Changing a minibinder against a SpoU methylase, one residue at a time

The target is a SpoU rRNA methylase family protein from Leeuwenhoekiella, possibly a single domain of it: MKTKQLNHEETQLAPQPLPFVLVCDRVNSPANAGSLFRLADALGIEHIYFCQASLNFESTRLKRTARSSEKQVAYTAVEDVETLLLQLKNEGFSCIGLELTTQSIPLETFKHQAFEKIALVLGNERHGIDQRILEQLDYLTYIPMHGKNSSMNVSQAAAIAAYQLLNAPKHER

The starting design is an 80-residue minibinder: MTLEEIVKLVTSELPEEKRKAIEKEVEEIMKAAGGKIPLSVIRKIIRVLFKYGATYEEVARLMKWYRENEEKLEREDAAQ

Predicted starting complex, target first:
């Protein structure tokens, strides 16, 4: 196979994806927040909600990790996750939690539904998504793990889930 | 402050026709709940407020009021 790396002018941007936001329940690491900004910029995620977080958005660590993407991606610090989720549902978002629970399904087998707008909900790396929040979500999914370490960094997990959800096949009609 | 008072406060900047619609739906919710105010009732009221165009900030004031009064409301509900 012969191939050539495209330069910037040869690269055409894909059409804007469906409306997609991140809802982060207690993501407190500046490095993780910066990585989420880069992810959101790259995938066309339109907003990040940092809920009940102890983040300093002026942090040098966060800005260095985000590599200026924090200037391109809308974000809001939120105190009340429950009110936010009710608002998003009213706006037509399907709220999908990324968490291993008794009710979650594997990400790769997640049935492709006609989602119009997606809110992907991410949890605290140590404690996951708060139980009260889990009970408000429309769908729960998880990334199956096959290694001896059963956890994945939240920004890496978000990248896999967001890409899968944005590119899932849809049934016509 | 009562539930009716906080709902009126947080909806005060909405047009009159929307405030009246909210009042009617909130009355129906409260009747169905037998006057009790558990979190599930607050969530129903919040959905009505968003339906009629209340902002996140306005609605968050209602949720804050509920959290500040939760224990008192639980005692009053149990006493019925």
């Amino acid at each position: 196979m012969k191939t050539k790396q495209l330069n910037h002018e040869e690269t055409q941007l894909a059409p804007q994806p469906l409306p997609f936001v991140l809802v982060c329940d207690r993501v407190n690491s500046p490095a993780n927040a910066g990585s989420l900004f880069r992810l959101a910029d790259a995938l066309g995620i339109e907003h990040i909600y940092f809920c009940q977080a102890s983040l300093n958005f002026e942090s040098t660590r966060l800005k260095r990790t985000a590599r200026s993407s924090e200037k391109q991606v809308a974000y809001t610090a939120v105190e009340d996750v429950e009110t936010l989720l009710l608002q998003l549902k009213n706006e037509g978002f399907s709220c999908i939690g990324l968490e291993l629970t008794t009710q979650s399904i594997p990400l790769e087998t997640f049935k492709h539904q006609a989602f119009e707008k997606i809110a992907l909900v991410l949890g605290n790396e140590r404690h996951g998504i708060d139980q009260r929040i889990l009970e408000q979500l429309d769908y729960l999914t998880y990334i199956p793990m096959h290694g001896k370490n059963s956890s994945m960094n939240v920004s890496q997990a978000a990248a896999i889930a967001a890409y899968q959800l944005l590119n899932a096949p849809k049934h016509e009609r | 402050m009562t539930l009716e008072e906080i709902v009126k406060l947080v909806t005060s900047e909405l047009p009159e026709e929307k405030r009246k619609a909210i009042e009617k739906e909130v009355e129906e919710i409260m009747k169905a709940a037998g006057g009790k105010i558990p979190l599930s009732v607050i969530r129903k009221i919040i959905r009505v407020l968003f339906k009629y165009g209340a902002t996140y900030e306005e609605v968050a004031r209602l949720m804050k009021w509920y959290r500040e009064n939760e224990e008192k409301l639980e005692r009053e509900d149990a006493a019925q």

The site centres on a target helix bearing Glu82, Thr83, Leu84, Leu86, Gln87 and Asn90. Nearby are Val78 in a strand, Asp80 in a loop, and the helical residues Arg132 and Gln136. The binder meets this mixed polar and nonpolar surface with its third and fourth helices. All structures and binding effects here are computed, not measured, and may be mistaken.

Each candidate makes one change to the baseline, meaning the best design so far. We begin with A60D, in the binder's fourth helix, where Ala60 only grazes the target's Thr83. For this variant, the predicted affinity declines. No reliable bound arrangement emerges, so there are no new contacts to inspect. Aspartate may be poorly placed here, with its charge partly shielded from water and the target's acidic Asp80 and Glu82 in the neighbourhood. Alanine stays.

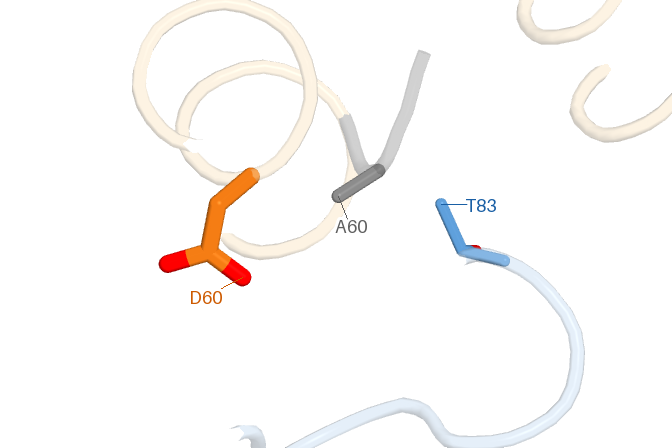
A60D beside the target's Thr83, with the old side chain in gray, the new one in orange and target residues in blue. The close-ups each come from a single predicted structure, whose polar contacts are dashed; the discussion ignores those that don't recur across predictions.

One turn along the helix, M63H replaces a methionine that brushes the target's Asp80, Glu82 and Thr83. Under M63H, the predicted affinity moves sharply upward. His63 lies against Asp80 and Glu82 and hydrogen-bonds to both, while the binder's Tyr56 settles against Asp80 and its Arg67 against Arg132. The likely reason is that histidine offers hydrogen-bond donors to an acidic patch, which methionine cannot do. M63H enters the baseline.

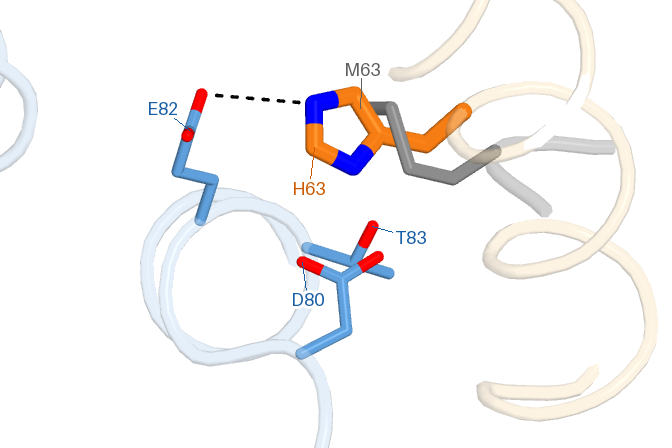
M63H with the target's Asp80, Glu82 and Thr83.

Y56Q also lies in the fourth helix. Tyr56 rests on the target's Val78, Asp80, Thr83 and Leu84, and hydrogen-bonds to the backbone of Asp80. The binder with Y56Q is predicted to be a much weaker hit than the baseline, and its position on the target becomes uncertain. Glutamine can form hydrogen bonds, but it probably lacks the reach and broad face with which tyrosine covers this patch.

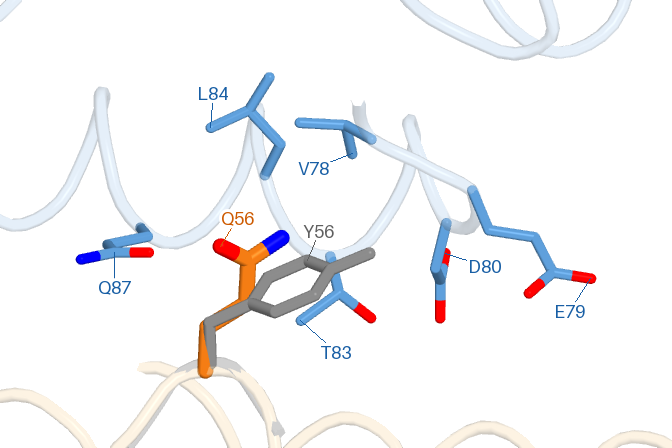
Y56Q among the target's Val78, Glu79, Asp80, Thr83, Leu84 and Gln87.

Farther along that helix, E70H changes a glutamate that forms a salt bridge with the target's Arg132. By prediction, E70H leaves the binder holding the target about as tightly as before. His70 finds no lasting partner. The binder's Arg67 trades its salt bridge with Glu82 for one with Asp80 and draws away from Arg132, and His63 adds a hydrogen bond to Thr83. Either these shifts compensate or the original bridge is worth little. The baseline keeps Glu70.

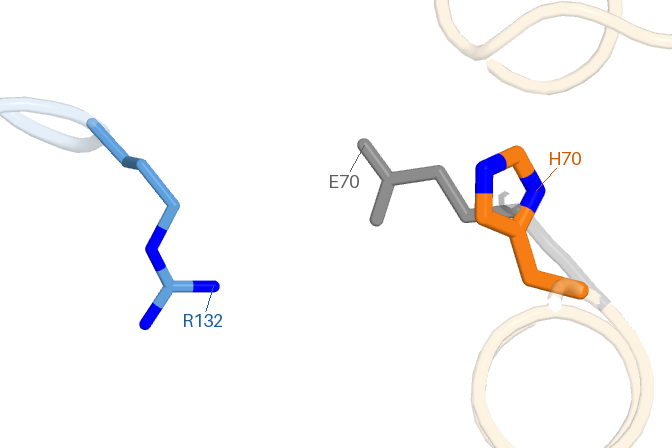
E70H and the target's Arg132.

Y56F removes only the hydroxyl from the tyrosine that spans the target's Val78, Asp80, Thr83 and Leu84. As far as predicted binding goes, Y56F is detrimental. Phe56 still meets Thr83 and Leu84 and now touches Gln87, but loses Val78 and Asp80, including the backbone hydrogen bond. Taken with the larger setback from glutamine, this suggests that the ring supplies packing while the hydroxyl fixes it in place. Tyrosine stays.

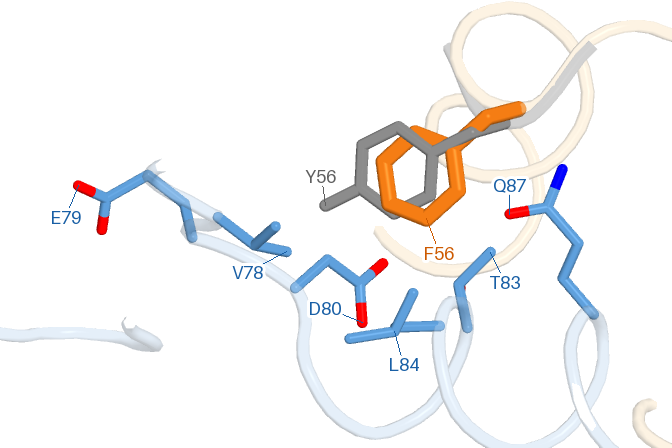
Y56F among the target's Val78, Glu79, Asp80, Thr83, Leu84 and Gln87.

H63L puts leucine where histidine hydrogen-bonds to the target's Asp80 and Glu82. Applied to this binder, it yields a far looser binder in the prediction, with no dependable docking. Leucine has no side-chain donor, and would presumably screen the acidic groups from water while giving nothing in return.

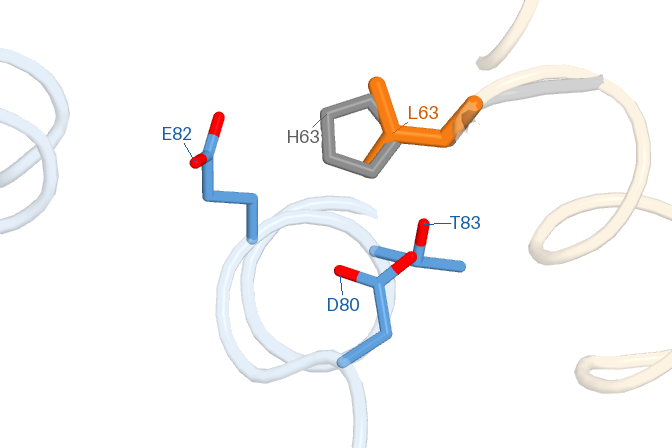
H63L laid onto the earlier design's pose, with the target's Asp80, Glu82 and Thr83.

A33S lies in the binder's second helix, where Ala33 has no persistent contact with the target. For this variant, the computed affinity holds steady. Ser33 makes no lasting contact either, as one might expect of a small substitution away from the interface. The change is not carried forward.

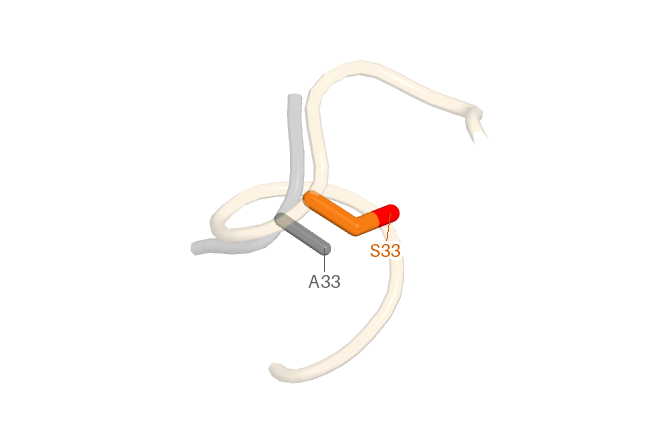
A33S, with no target residue near enough to be drawn.

In the third helix, F50M replaces a ring that lies across the target's Thr83, Leu86, Gln87 and Asn90. Under F50M, the predicted affinity moves steeply downward, and the model cannot place the binder with confidence. Methionine is hydrophobic too, so that property alone seems insufficient. A rigid, flat ring probably covers these turns of the target helix in a way a narrow, flexible chain cannot.

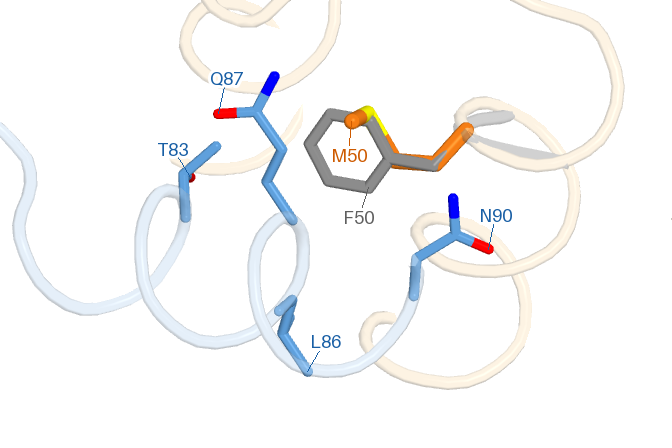
F50M laid onto the earlier design's pose, with the target's Thr83, Leu86, Gln87 and Asn90.

R67P alters a fourth-helix arginine that pairs with the target's Glu82 and leans against Arg132, despite their like charges. The binder with R67P is expected to be a much weaker hit than the baseline, and no trustworthy complex results. Proline removes the positive charge, but it also lacks the backbone NH that a helix relies on. Distortion of the helix carrying Tyr56 and His63 could therefore matter as much as the missing salt bridge.

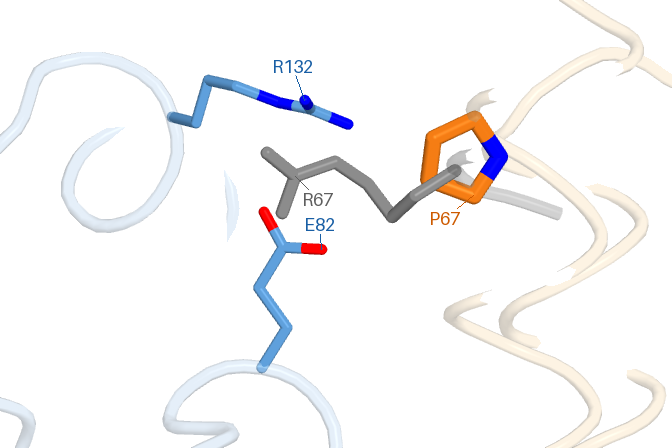
R67P with the target's Glu82 and Arg132.

R43N shortens a third-helix side chain that lies along the target's Leu86 and Gln136. Probably, going by the model, R43N leaves the binder gripping the target less tightly. Asn43 keeps Leu86 but no longer reaches Gln136. Arginine's length appears useful, and its charge may help too, since the target's Glu82 is close by. Arginine stays.

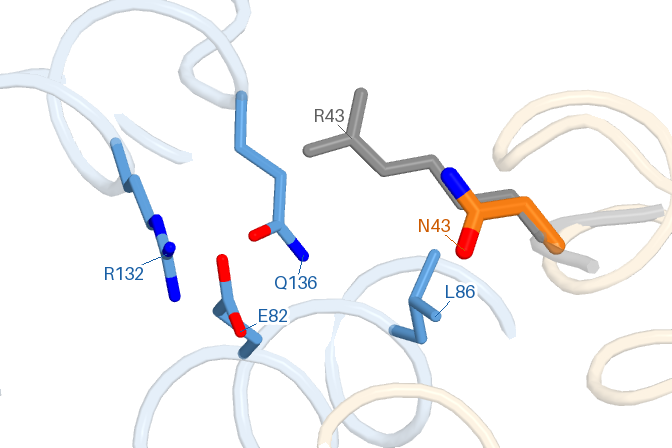
R43N with the target's Glu82, Leu86, Arg132 and Gln136.

H63I tries a side chain branched next to the backbone in place of the histidine bonded to the target's Asp80 and Glu82. For predicted binding, H63I is strongly detrimental, and again no bound arrangement can be trusted. Methionine, leucine and isoleucine differ in shape, yet all fall well short of histidine. Their shared inability to donate a side-chain hydrogen bond is the simplest explanation.

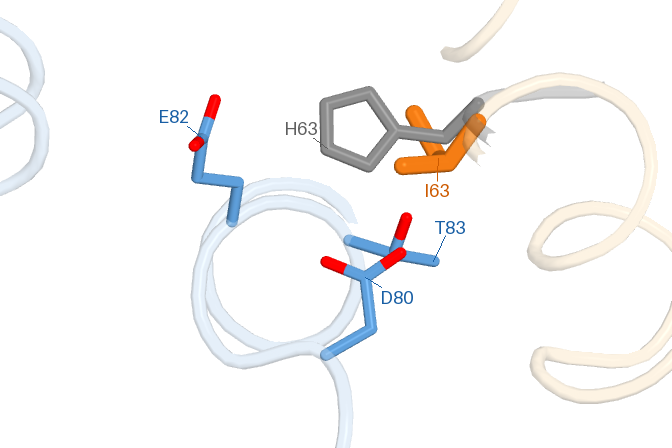
H63I laid onto the earlier design's pose, with the target's Asp80, Glu82 and Thr83.

Back in the third helix, I46M changes an isoleucine that sits against the target's Leu86. Applied to this binder, I46M yields a tighter predicted binder. Met46 retains Leu86 and extends to Thr83, and the binder's Ala60 closes onto Thr83 as well. The longer, unbranched chain plausibly fills space that isoleucine leaves open. That seems to outweigh the loss of His63's hydrogen bond to Glu82 and of Arg67's packing against Arg132. I46M joins M63H in the baseline.

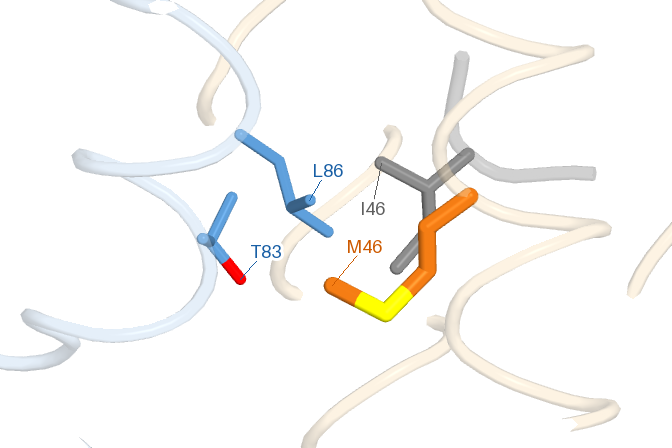
I46M with the target's Thr83 and Leu86.

F50S puts a small polar residue in place of the ring covering the target's Thr83, Leu86, Gln87 and Asn90. For this variant, the predicted affinity declines sharply. Ser50 makes only glancing contact with Leu86, Gln87 and Asn90. Elsewhere, the binder's Leu39 meets Arg132, its Arg43 pairs with Glu135 and its Ala60 touches Asp80, but these additions do not rescue it. As with methionine, the probable cost is the loss of the broad aromatic face.

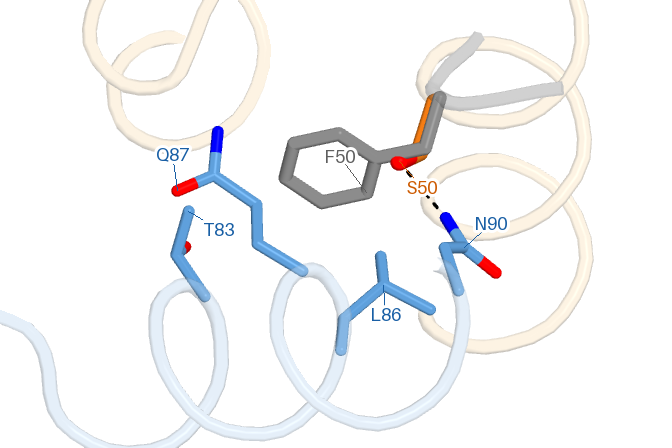
F50S with the target's Thr83, Leu86, Gln87 and Asn90.

R47M, also in the third helix, replaces an arginine that touches the target's Leu86. Under R47M, the computed affinity moves upward. Met47 keeps Leu86 and adds Lys89 and Asn90, while the binder's Arg43 also lies against Leu86. An uncharged chain can presumably settle along the hydrocarbon part of Lys89, whose positive charge would discourage arginine. R47M is added to the baseline.

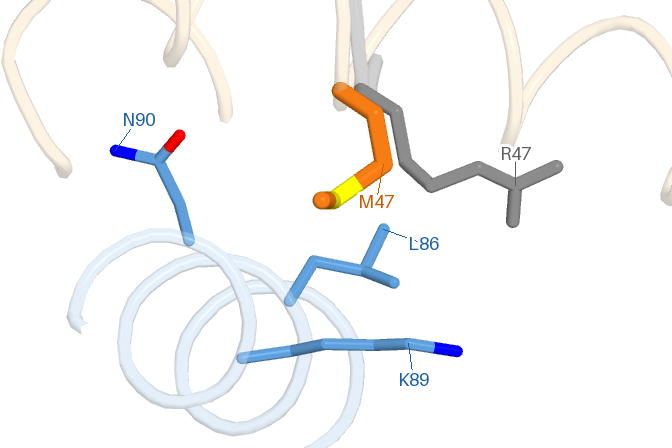
R47M with the target's Leu86, Lys89 and Asn90.

E70S swaps the glutamate paired with the target's Arg132 for serine. The binder with E70S is predicted to be a hit comparable to the baseline. Ser70 has no stable partner, but the binder's Arg67 gains a salt bridge with Asp80, Tyr56 rests against Asp80, and both Arg43 and Arg67 move clear of the like-charged Arg132. As with histidine, the bridge appears dispensable, perhaps because neighbouring charges rearrange. Glu70 remains.

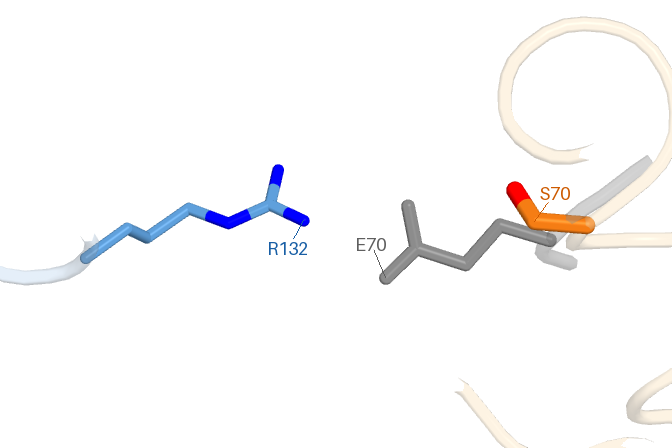
E70S and the target's Arg132.

The best design carries I46M, R47M and M63H. It has a confidently modelled interface and is predicted to bind far better than the start: MTLEEIVKLVTSELPEEKRKAIEKEVEEIMKAAGGKIPLSVIRKIMMVLFKYGATYEEVARLHKWYRENEEKLEREDAAQ

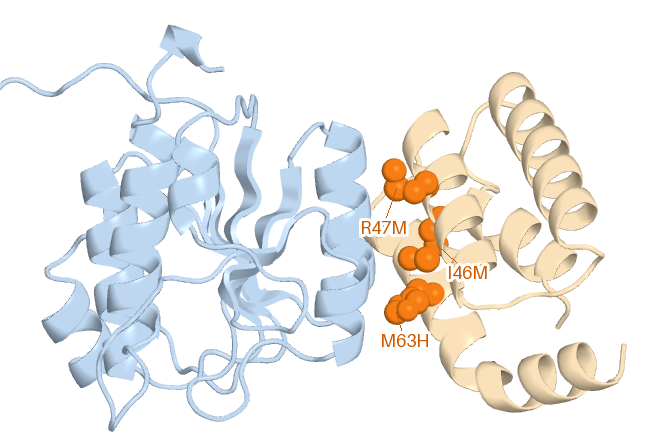
The final complex, with the target in pale blue, the binder in pale orange and the side chains that differ from the start as orange spheres.

For this target, the predictions favor two aromatic residues on the binder: phenylalanine at 50 across the target's Thr83, Leu86, Gln87 and Asn90, and tyrosine at 56 over Val78, Thr83 and Leu84, hydrogen-bonded to the Asp80 backbone. They favor flexible, nonpolar methionines at binder positions 46 and 47, around the target's Leu86, and histidine at 63 as a donor facing Asp80 and Glu82. Arginines at 43 and 67, both paired with Glu82 in the final model, are worth keeping, while binder positions 33 and 70 tolerate the changes tried. The things to avoid are losing either ring or the tyrosine hydroxyl, shortening position 43 to asparagine, and placing aspartate at 60, an aliphatic side chain at 63 or proline at 67.